The target was an antibiotic biosynthesis monooxygenase from Hyphomicrobiales: MAVTYLIKFNVLQDRRERFLALLEGVLDAMRSEPMFREAMLHQDPASDSRFMLYETWDNHDDVVNVQLHRPYRRAWHEALPALLAEDRDITIWQPLRADRAQPKA

The starting binder was a nanobody (VHH): EVQLVESGGGVVQPGGSLRLSCAASGFTFSKKFMYWYRQAAGIERELIAAISNNGYPFYVDSVKGRFTISRDNSENTMYLQMNSLRAEDTGLYYCATDKGNFDFFGKQYWGQGTLVTVSS

Co-folded model of the target and the binder:
């Protein structure tokens, strides 16, 4: 069953560039995963150190058993505690409906 | 200070049931993912079940359909209902949490464990 992870980050001011470089490396690599569906990274307009990411996968078991253990996530996981002002806020949802604008001509 | 206290372990015959509890304090329980680990003699601890802060569960294949993880955020307590117990379920059962929610590379916090023995 598909799942969406809603993740909020509060990054230390002097660590933003490193945080984004590592996260974007993970996002780039995970695009090729067979179970990956979509992700969208957001920045808080009121604070340049706060970010929100949602990502949707085909099932939660694959994320726990396979995705969290991918070698391309190691540098990210090891660095992350030193980049954050507080722990990540992660909640897990089941997607019910996704809508995208039609391409314009 | 983070404290995790497991209870409910004991001796049970194969096919029997036990319900483990984990009382948590020293952190905002409702914001944390919680885990059950199991350690058989001579083996490293293995993750067997997890539950997100909003109640989404995970189970390893060896316990799927037999074990049910749950939480009561108003009581700062996590549970593991274990049914259809087998001899291979024998071990020390630990309640755990981590700093980053599914961040197995970060600091983890553990209880002392509660012993489950499945024998005839």
């Amino acid at each position: 069953m598909a799942v969406t992870y809603l993740i909020k980050f509060n990054v230390l001011q002097d660590r933003r560039e490193r945080f984004l470089a590592l996260l974007e490396g993970v996002l780039d690599a995970m695009r090729s995963e067979p179970m990956f569906r979509e992700a969208m990274l957001h920045q808080d307009p009121a604070s340049d150190s706060r970010f929100m990411l949602y990502e949707t996968w085909d099932n939660h078991d694959d994320v726990v058993n396979v995705q969290l253990h991918r070698p391309y996530r190691r540098a990210w996981h090891e660095a992350l505690p030193a980049l954050l002002a507080e722990d990540r806020d992660i909640t897990i949802w089941q997607p019910l409906r996704a809508d995208r604008a039609q391409p314009k001509a | 200070e983070v404290q995790l206290v497991e209870s409910g372990g004991g001796v049970v015959q194969p096919g029997g049931s036990l319900r483990l509890s984990c009382a948590a304090s020293g952190f905002t329980f409702s914001k944390k993912f919680m885990y059950w680990y199991r350690q058989a003699a001579g083996i490293e601890r293995e993750l067997i079940a997890a539950i997100s802060n909003n109640g989404y569960p995970f189970y390893v294949d060896s316990v799927k359909g037999r074990f049910t993880i749950s939480r009561d955020n108003s009581e700062n307590t996590m549970y593991l209902q274990m049914n259809s117990l087998r001899a291979e379920d024998t071990g020390l059962y630990y309640c755990a949490t981590d700093k980053g929610n599914f961040d197995f590379f970060g600091k983890q916090y553990w209880g002392q464990g509660t012993l489950v023995t499945v024998s005839s």

The site combined two target strands, carrying Val3 and Ile90 to Ile92, with the helical face from His60 to His69 and a loop bearing Asp87 and Arg88. The nanobody's Phe33, Tyr56, Phe58 and Phe102 covered the largely hydrophobic surface of strands and helix. Its Lys32 and Lys99 formed salt bridges with target Asp87, as did framework Lys64 with target Asp61. Numbering is sequential along each chain and follows no antibody scheme.

Nothing here was measured; every structure and every outcome is a prediction.

## Design 1: F33W, Y56Q, F58Y

Binder Phe33 had rested on target Ile90 and Ile92, Tyr56 on target Val3, His60, Ile92 and Gln94, and Phe58 on target Asp61, Val64 and Asn65. The variant ranked far worse than the start and could not be placed reliably. Losing the broad Tyr56 ring is a plausible cause, though the mutations cannot be separated.

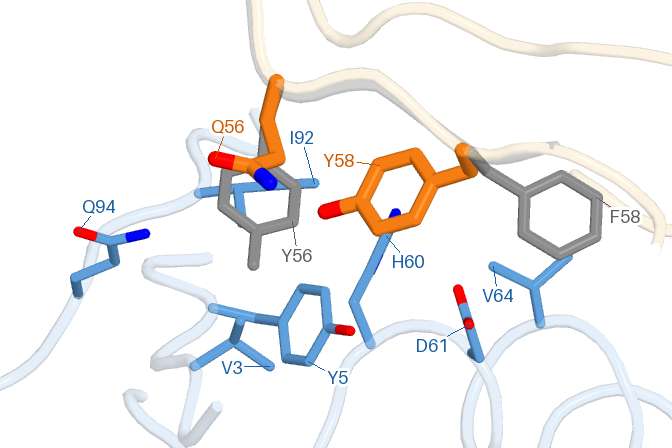
F58Y and Y56Q laid onto the earlier pose, with old side chains gray, new ones orange, and target residues including Val3, His60, Val64 and Ile92 blue. Here and below, any dashes link polar atoms that lie close in one sampled model; only those that persist from model to model count as bonds in the text.

## Design 2: Y56W, K99L, N101I

Tyr56 had spanned the target's strands and helix, Lys99 had paired with target Asp87, and Asn101 had touched target Ile90 while its backbone bonded to Arg88. The predicted effect was strongly negative, with no dependable pose. Trading polar residues for hydrocarbon beside a charged loop may have contributed.

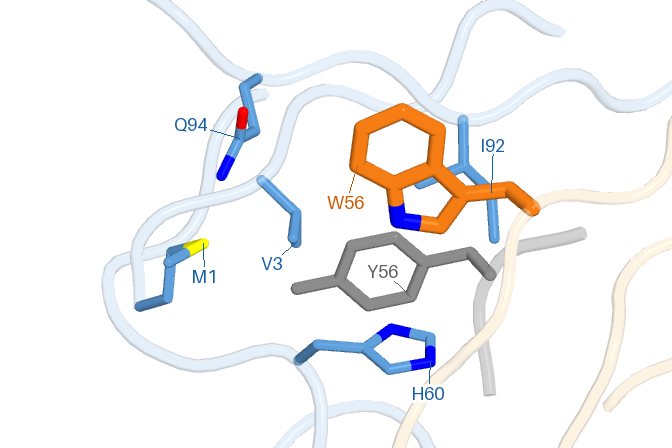
Y56W with target Met1, Val3, His60, Ile92 and Gln94.

## Design 3: S52R, N54V

Both binder residues had met target Ile92, Ser52 by packing and Asn54 by a hydrogen bond to its backbone. This was a much poorer predicted binder, its placement uncertain. Valine's side chain cannot make that bond, and arginine may have been too large for the serine's space.

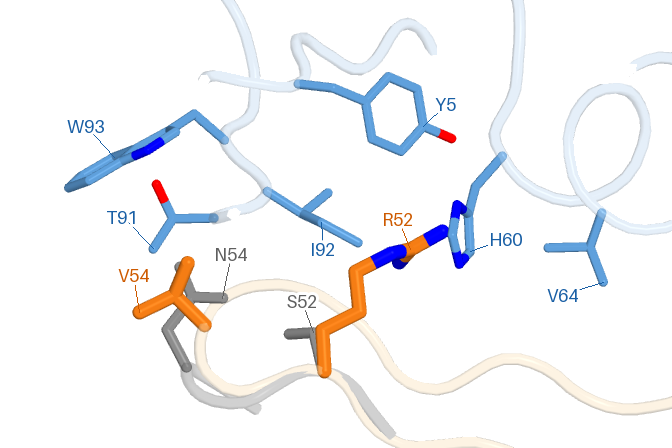
S52R and N54V laid onto the earlier pose, near target Thr91, Ile92 and Trp93.

## Design 4: S52W, Y56S

Small Ser52 and aromatic Tyr56 had shared target Ile92. Reversing their sizes gave a design that ranked far worse and had no convincing pose. A ring at 52 apparently could not stand in for the one removed at 56.

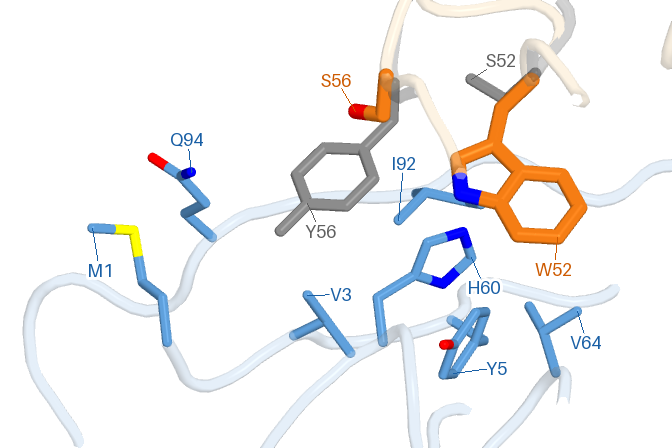
Y56S and S52W laid onto the earlier pose, near target Val3, Tyr5, His60 and Ile92.

## Design 5: S52T, K99N, F102I

Ser52 had touched target Ile92, Lys99 had paired with target Asp87, and Phe102 had lain against target His60, Val64 and Leu68. The predicted effect was large and negative, leaving the complex ill defined. Lost charge and reduced coverage of the helix could both have mattered.

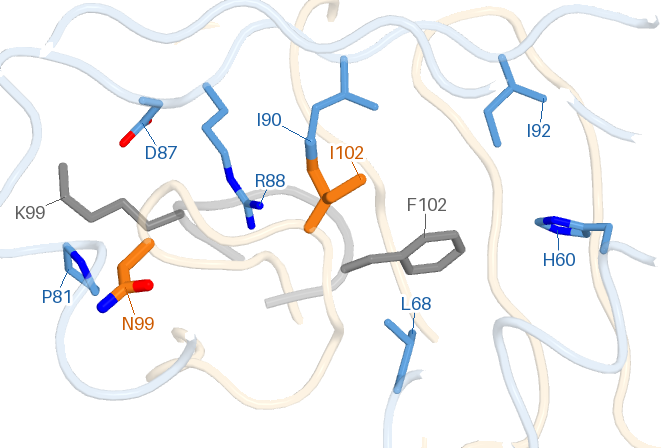
F102I and K99N with target residues including His60, Leu68, Pro81 and Asp87.

## Design 6: F58Y, K99R

Phe58 had covered target Asp61, Val64 and Asn65, while Lys99 had contacted only target Asp87. The variant ranked better and became the best design so far, carrying both mutations forward. Tyr58 kept the packing and added a hydrogen bond to target Asn65. Arg99 kept the salt bridge and also reached target Pro81, touching it and bonding to its backbone. Each preserved the old chemistry while adding a polar contact, so either could explain the gain.

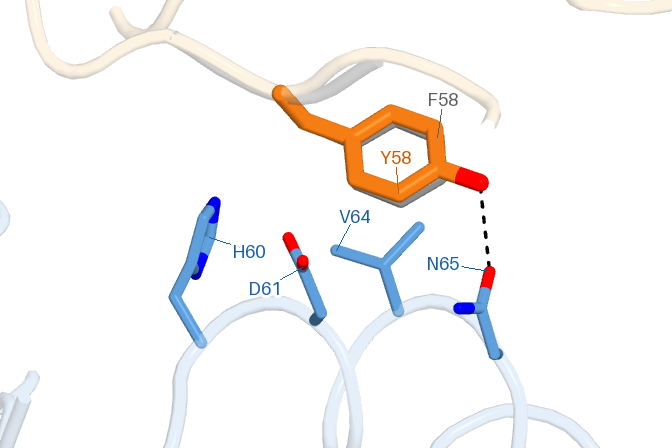
F58Y with target His60, Asp61, Val64 and Asn65.

## Design 7: Y56H, Y58F, F105L

Tyr56 had still covered the patch around target Val3, Tyr58 had bonded to target Asn65, and Phe105 had leaned on target His77 and Glu78. Against design 6 this ranked far worse, without a trustworthy pose. Phenylalanine at 58 had supported a defined complex at the start, so suspicion falls more on the other mutations.

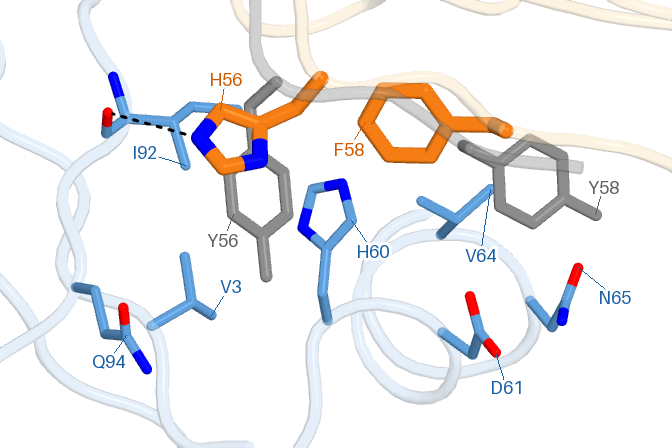
Y56H and Y58F with target residues including Val3, His60, Asn65 and Ile92.

## Design 8: Y58L, R99Y, G100E

Tyr58 had met the target helix, Arg99 had held target Pro81 and Asp87, and the Gly100 backbone had bonded to target Arg88. A much poorer predicted binder resulted, with no settled orientation. Removing a positive charge and adding a negative one near target Asp87 was probably unfavorable.

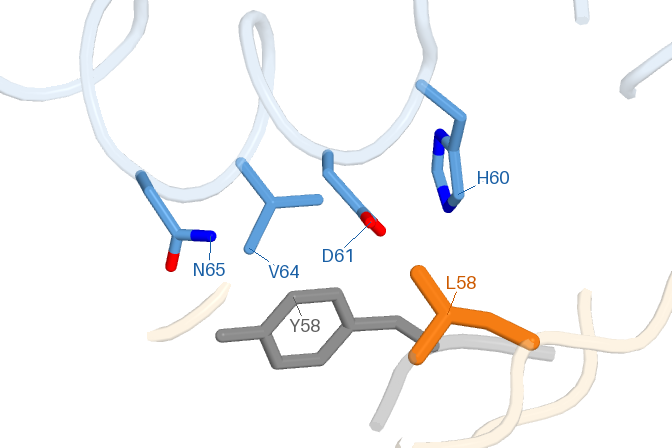
Y58L with target His60, Asp61, Val64 and Asn65.

## Design 9: Y56W, F105R

Tyr56 had sat among target Val3, His60, Ile92 and Gln94, and Phe105 against target His77 and Glu78. The predicted effect was strongly negative and the pose unreliable. Tryptophan at 56, shared with design 2, may fit poorly despite being aromatic, though it was never tested alone.

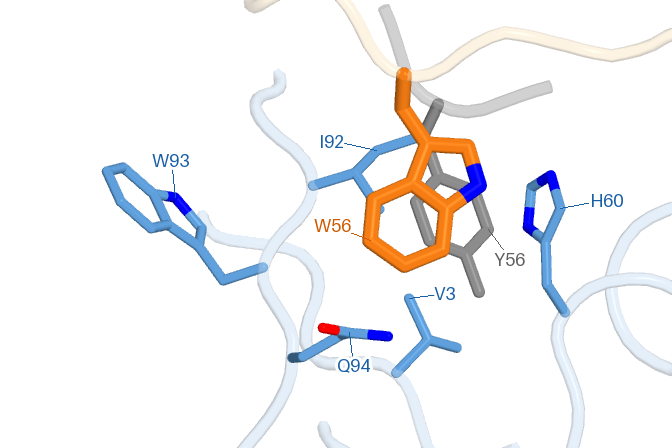
Y56W with target Val3, His60, Ile92, Trp93 and Gln94.

## Design 10: S52W, Y56V, F104Y

Ser52 and Tyr56 had both contacted target Ile92, and Phe104 had covered target Leu68 and His69. The design ranked far worse and yielded no credible complex. As in design 4, crowding position 52 while stripping the ring from 56 may have spoiled the fit.

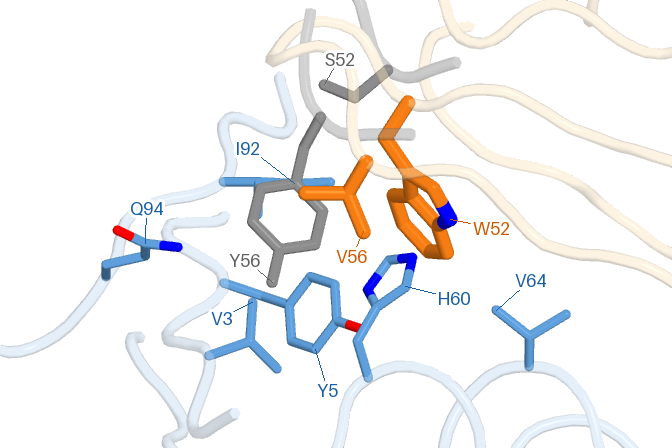
S52W and Y56V with target residues including Val3, Tyr5, His60 and Ile92.

## Design 11: F33I, Y58M, R99K

Phe33 had covered target Ile90 and Ile92, Tyr58 had bonded to target Asn65, and Arg99 had reached target Pro81 and Asp87. The ranking was essentially unchanged, and design 6 remained the best design so far.

Ile33 kept only target Ile90, Met58 lay against target His60, Asp61 and Val64, and Lys99 retained just the salt bridge. Meanwhile binder Phe102 picked up both target isoleucines, and Asn101 gained a hydrogen bond to the backbone of target Arg88. These gains may have offset the losses.

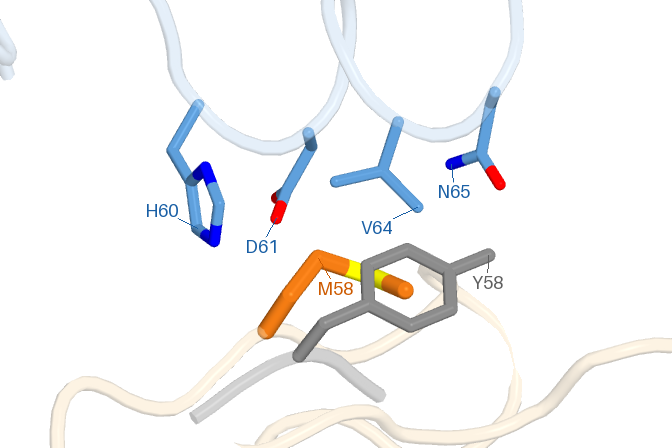
Y58M with target His60, Asp61, Val64 and Asn65.

## Design 12: Y56R, Y58G

Together these tyrosines had covered the target from Val3 and Ile92 across to Val64 and Asn65. Replacing them made a far poorer predicted binder whose position was unresolved. The likely cost was nonpolar packing, since glycine offers no side chain and arginine is flexible and charged.

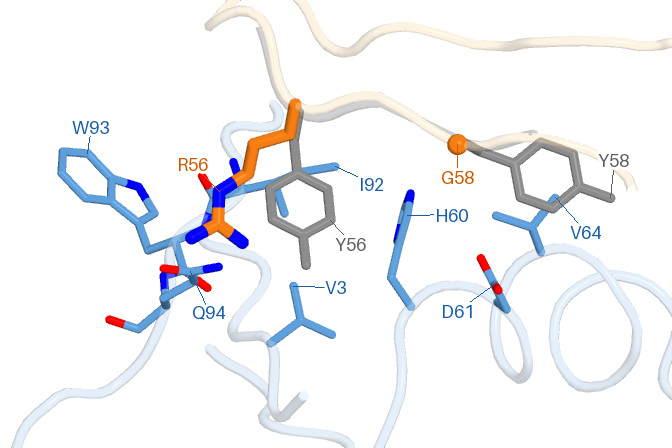
Y56R and Y58G laid onto the earlier pose, near target Val3, His60, Val64 and Ile92.

## Design 13: F33L, N53E, F104S

Phe33 had rested on target Ile90 and Ile92, Asn53 had bonded to the backbone of that Ile90, and Phe104 had touched target Leu68 and His69. The variant ranked far worse, with no clear binding mode. Glutamate cannot donate a hydrogen bond as asparagine does, and serine covers little surface; either might account for this.

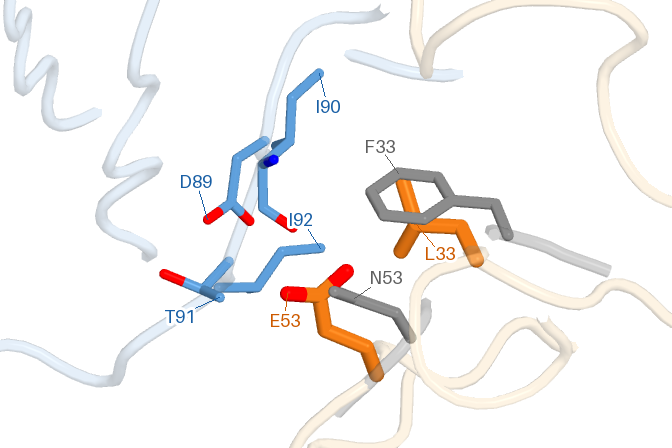
N53E and F33L with target Asp89, Ile90, Thr91 and Ile92.

## Design 14: N54F, F104L

Asn54 had touched target Thr91 and bonded to the Ile92 backbone, while Phe104 had met target Leu68 and His69. The predicted effect was sharply negative and the placement doubtful. As in design 3, losing the amide at 54 may have loosened the hold on the strand.

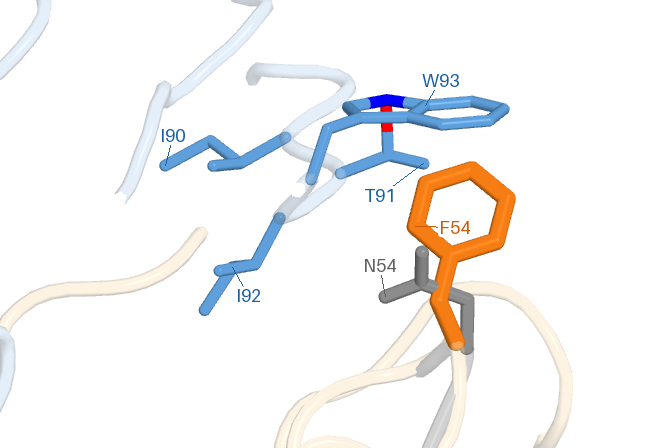
N54F laid onto the earlier pose, near target Ile90, Thr91, Ile92 and Trp93.

## Design 15: Y58Q, N101Q

Tyr58 had lain along target Asp61, Val64 and Asn65, and the Asn101 backbone had bonded to target Arg88. This design ranked far worse and could not be positioned with confidence. Glutamine may be too polar at 58, where aromatic rings and methionine had served, or too long at 101.

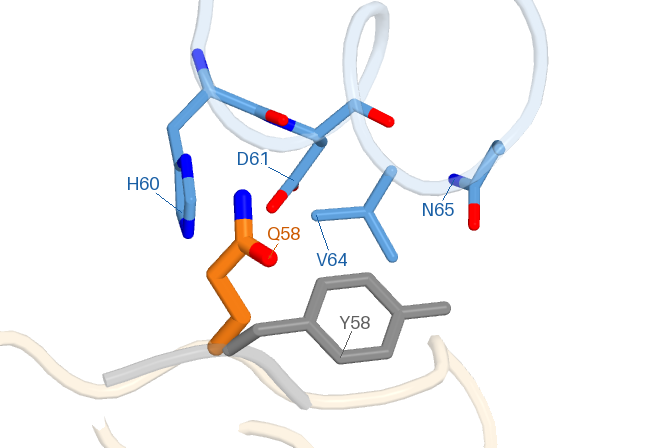
Y58Q laid onto the earlier pose, near target His60, Asp61, Val64 and Asn65.

## Design 16: G100S, F104L, F105E

In CDR3, the Gly100 backbone had bonded to target Arg88, Phe104 had covered target Leu68 and His69, and Phe105 target His77 and Glu78. The predicted effect was strongly positive, and this became the best design so far, with all three mutations kept.

Ser100 only grazed target Leu80, Asp87 and Arg88, Leu104 kept target Leu68, and Glu105 lay against target His69 and hydrogen-bonded to it. Binder Asn101 gained hydrogen bonds to target Asp87 and the Arg88 backbone, and Phe102 reached target Tyr5, although Arg99 lost its salt bridge. The loop seems to have settled into a better fit, for which no single mutation can take credit. The presence of F104L here also points to N54F as the likelier problem in design 14.

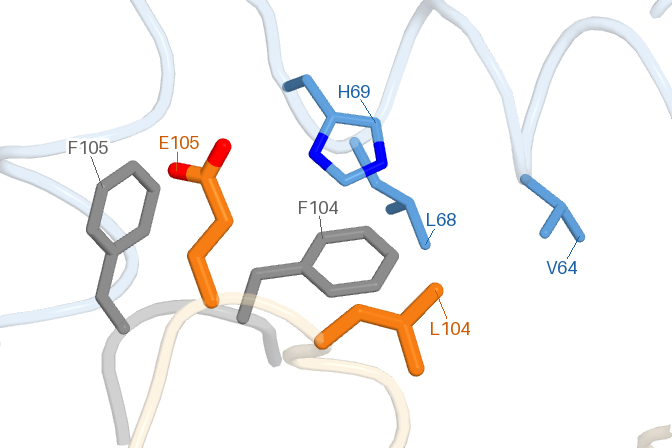
F105E and F104L, with the old binder laid onto the new pose, near target Val64, Leu68 and His69.

## Design 17: S100R, L104Y

Ser100 had brushed the target's Asp87 loop, and Leu104 had touched target Leu68. The variant ranked far worse than design 16. Arg100 now met target Pro81 and Asp87, Tyr104 shifted to target His77, and Phe102 gained target Ile90. However, binder Lys32 lost its salt bridge, and Tyr56 and Tyr58 lost target Gln94 and Val64, respectively. The larger side chains may have nudged the binder out of place.

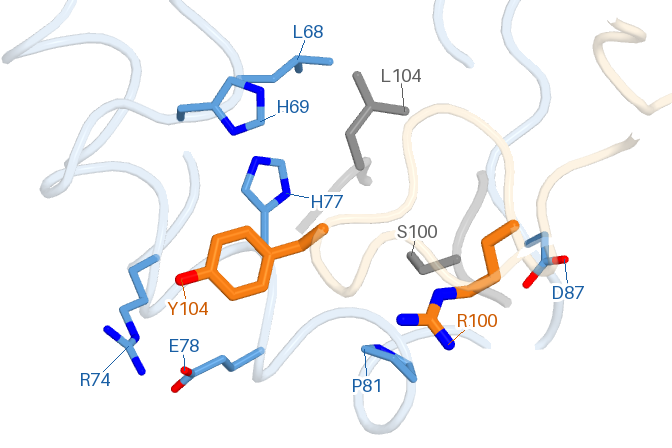
L104Y and S100R with target residues including Leu68, His77, Pro81 and Asp87.

## Design 18: K32R, S100D

Lys32 had paired with target Asp87, which Ser100 had only skimmed. The result was a much poorer predicted binder. Arg32 kept the salt bridge and Asp100 formed one with target Arg88, but the new carboxylate sat close to target Asp87. Among other shifts, binder Asn101 lost its backbone bond to that aspartate. Repulsion probably outweighed the new pairing.

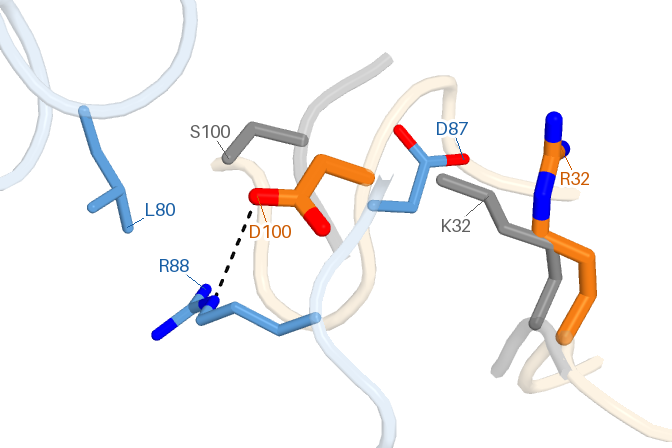
S100D and K32R with target Leu80, Asp87 and Arg88.

## Design 19: Y56F, N101Q, L104F

Tyr56 had covered target Val3, His60, Ile92 and Gln94, Asn101 had bonded to target Asp87 and Arg88, and Leu104 had met target Leu68. These conservative changes ranked far worse, leaving no reliable pose. The longer amide at 101 may have disrupted the hydrogen bonds, but there were no new contacts to settle the question.

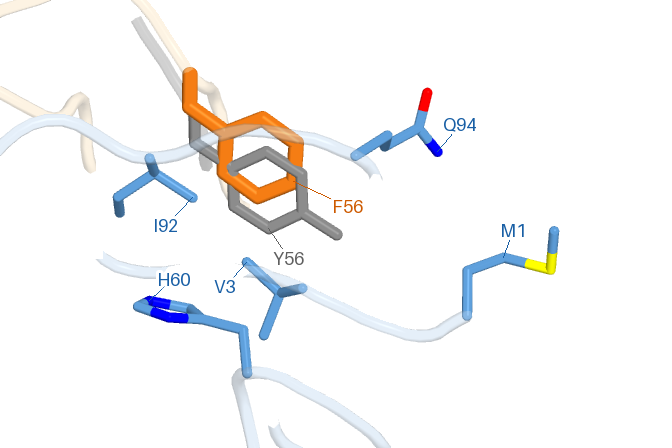
Y56F with target Met1, Val3, His60, Ile92 and Gln94.

## What this target wants

Design 16 was the best overall: EVQLVESGGGVVQPGGSLRLSCAASGFTFSKKFMYWYRQAAGIERELIAAISNNGYPYYVDSVKGRFTISRDNSENTMYLQMNSLRAEDTGLYYCATDRSNFDLEGKQYWGQGTLVTVSS

It carried F58Y, K99R, G100S, F104L and F105E, ranked far better than the start, and had a confidently predicted interface.

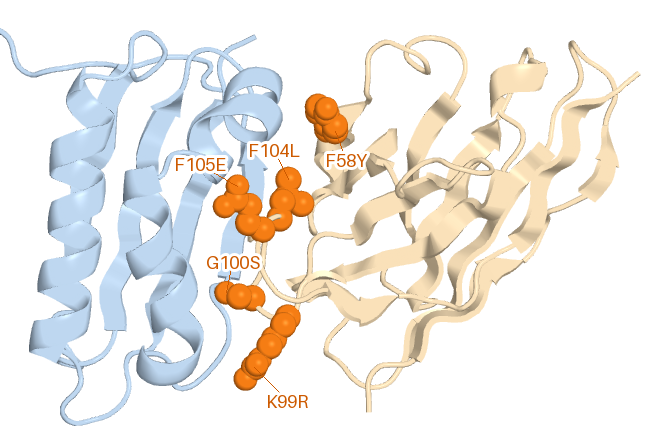
The final complex, with the target pale blue, the binder pale orange, and side chains that differ from the start as orange spheres.

The predictions favor an aromatic core, with binder Tyr56 over target Val3, His60 and Ile92, and Phe102 against target Tyr5 and the helix. Every design that replaced Tyr56 ranked far worse, though always with other mutations present. Positions 33 and 58 appear to need hydrophobic packing but allow some latitude: phenylalanine or isoleucine at 33, and an aromatic ring or methionine at 58, where tyrosine also bonds to target Asn65.

Around that core, they favor asparagines at 53, 54 and 101 for bonding to the target's backbone, and lysines at 32 and 64 opposite target Asp87 and Asp61. In CDR3, the preferred combination was Ser100, Leu104 against target Leu68, and Glu105 at target His69, with no need for a salt bridge from 99. They argue against bulk at 52 or 100, negative charge beside target Asp87, and trading the backbone-binding asparagines for hydrophobic or longer side chains.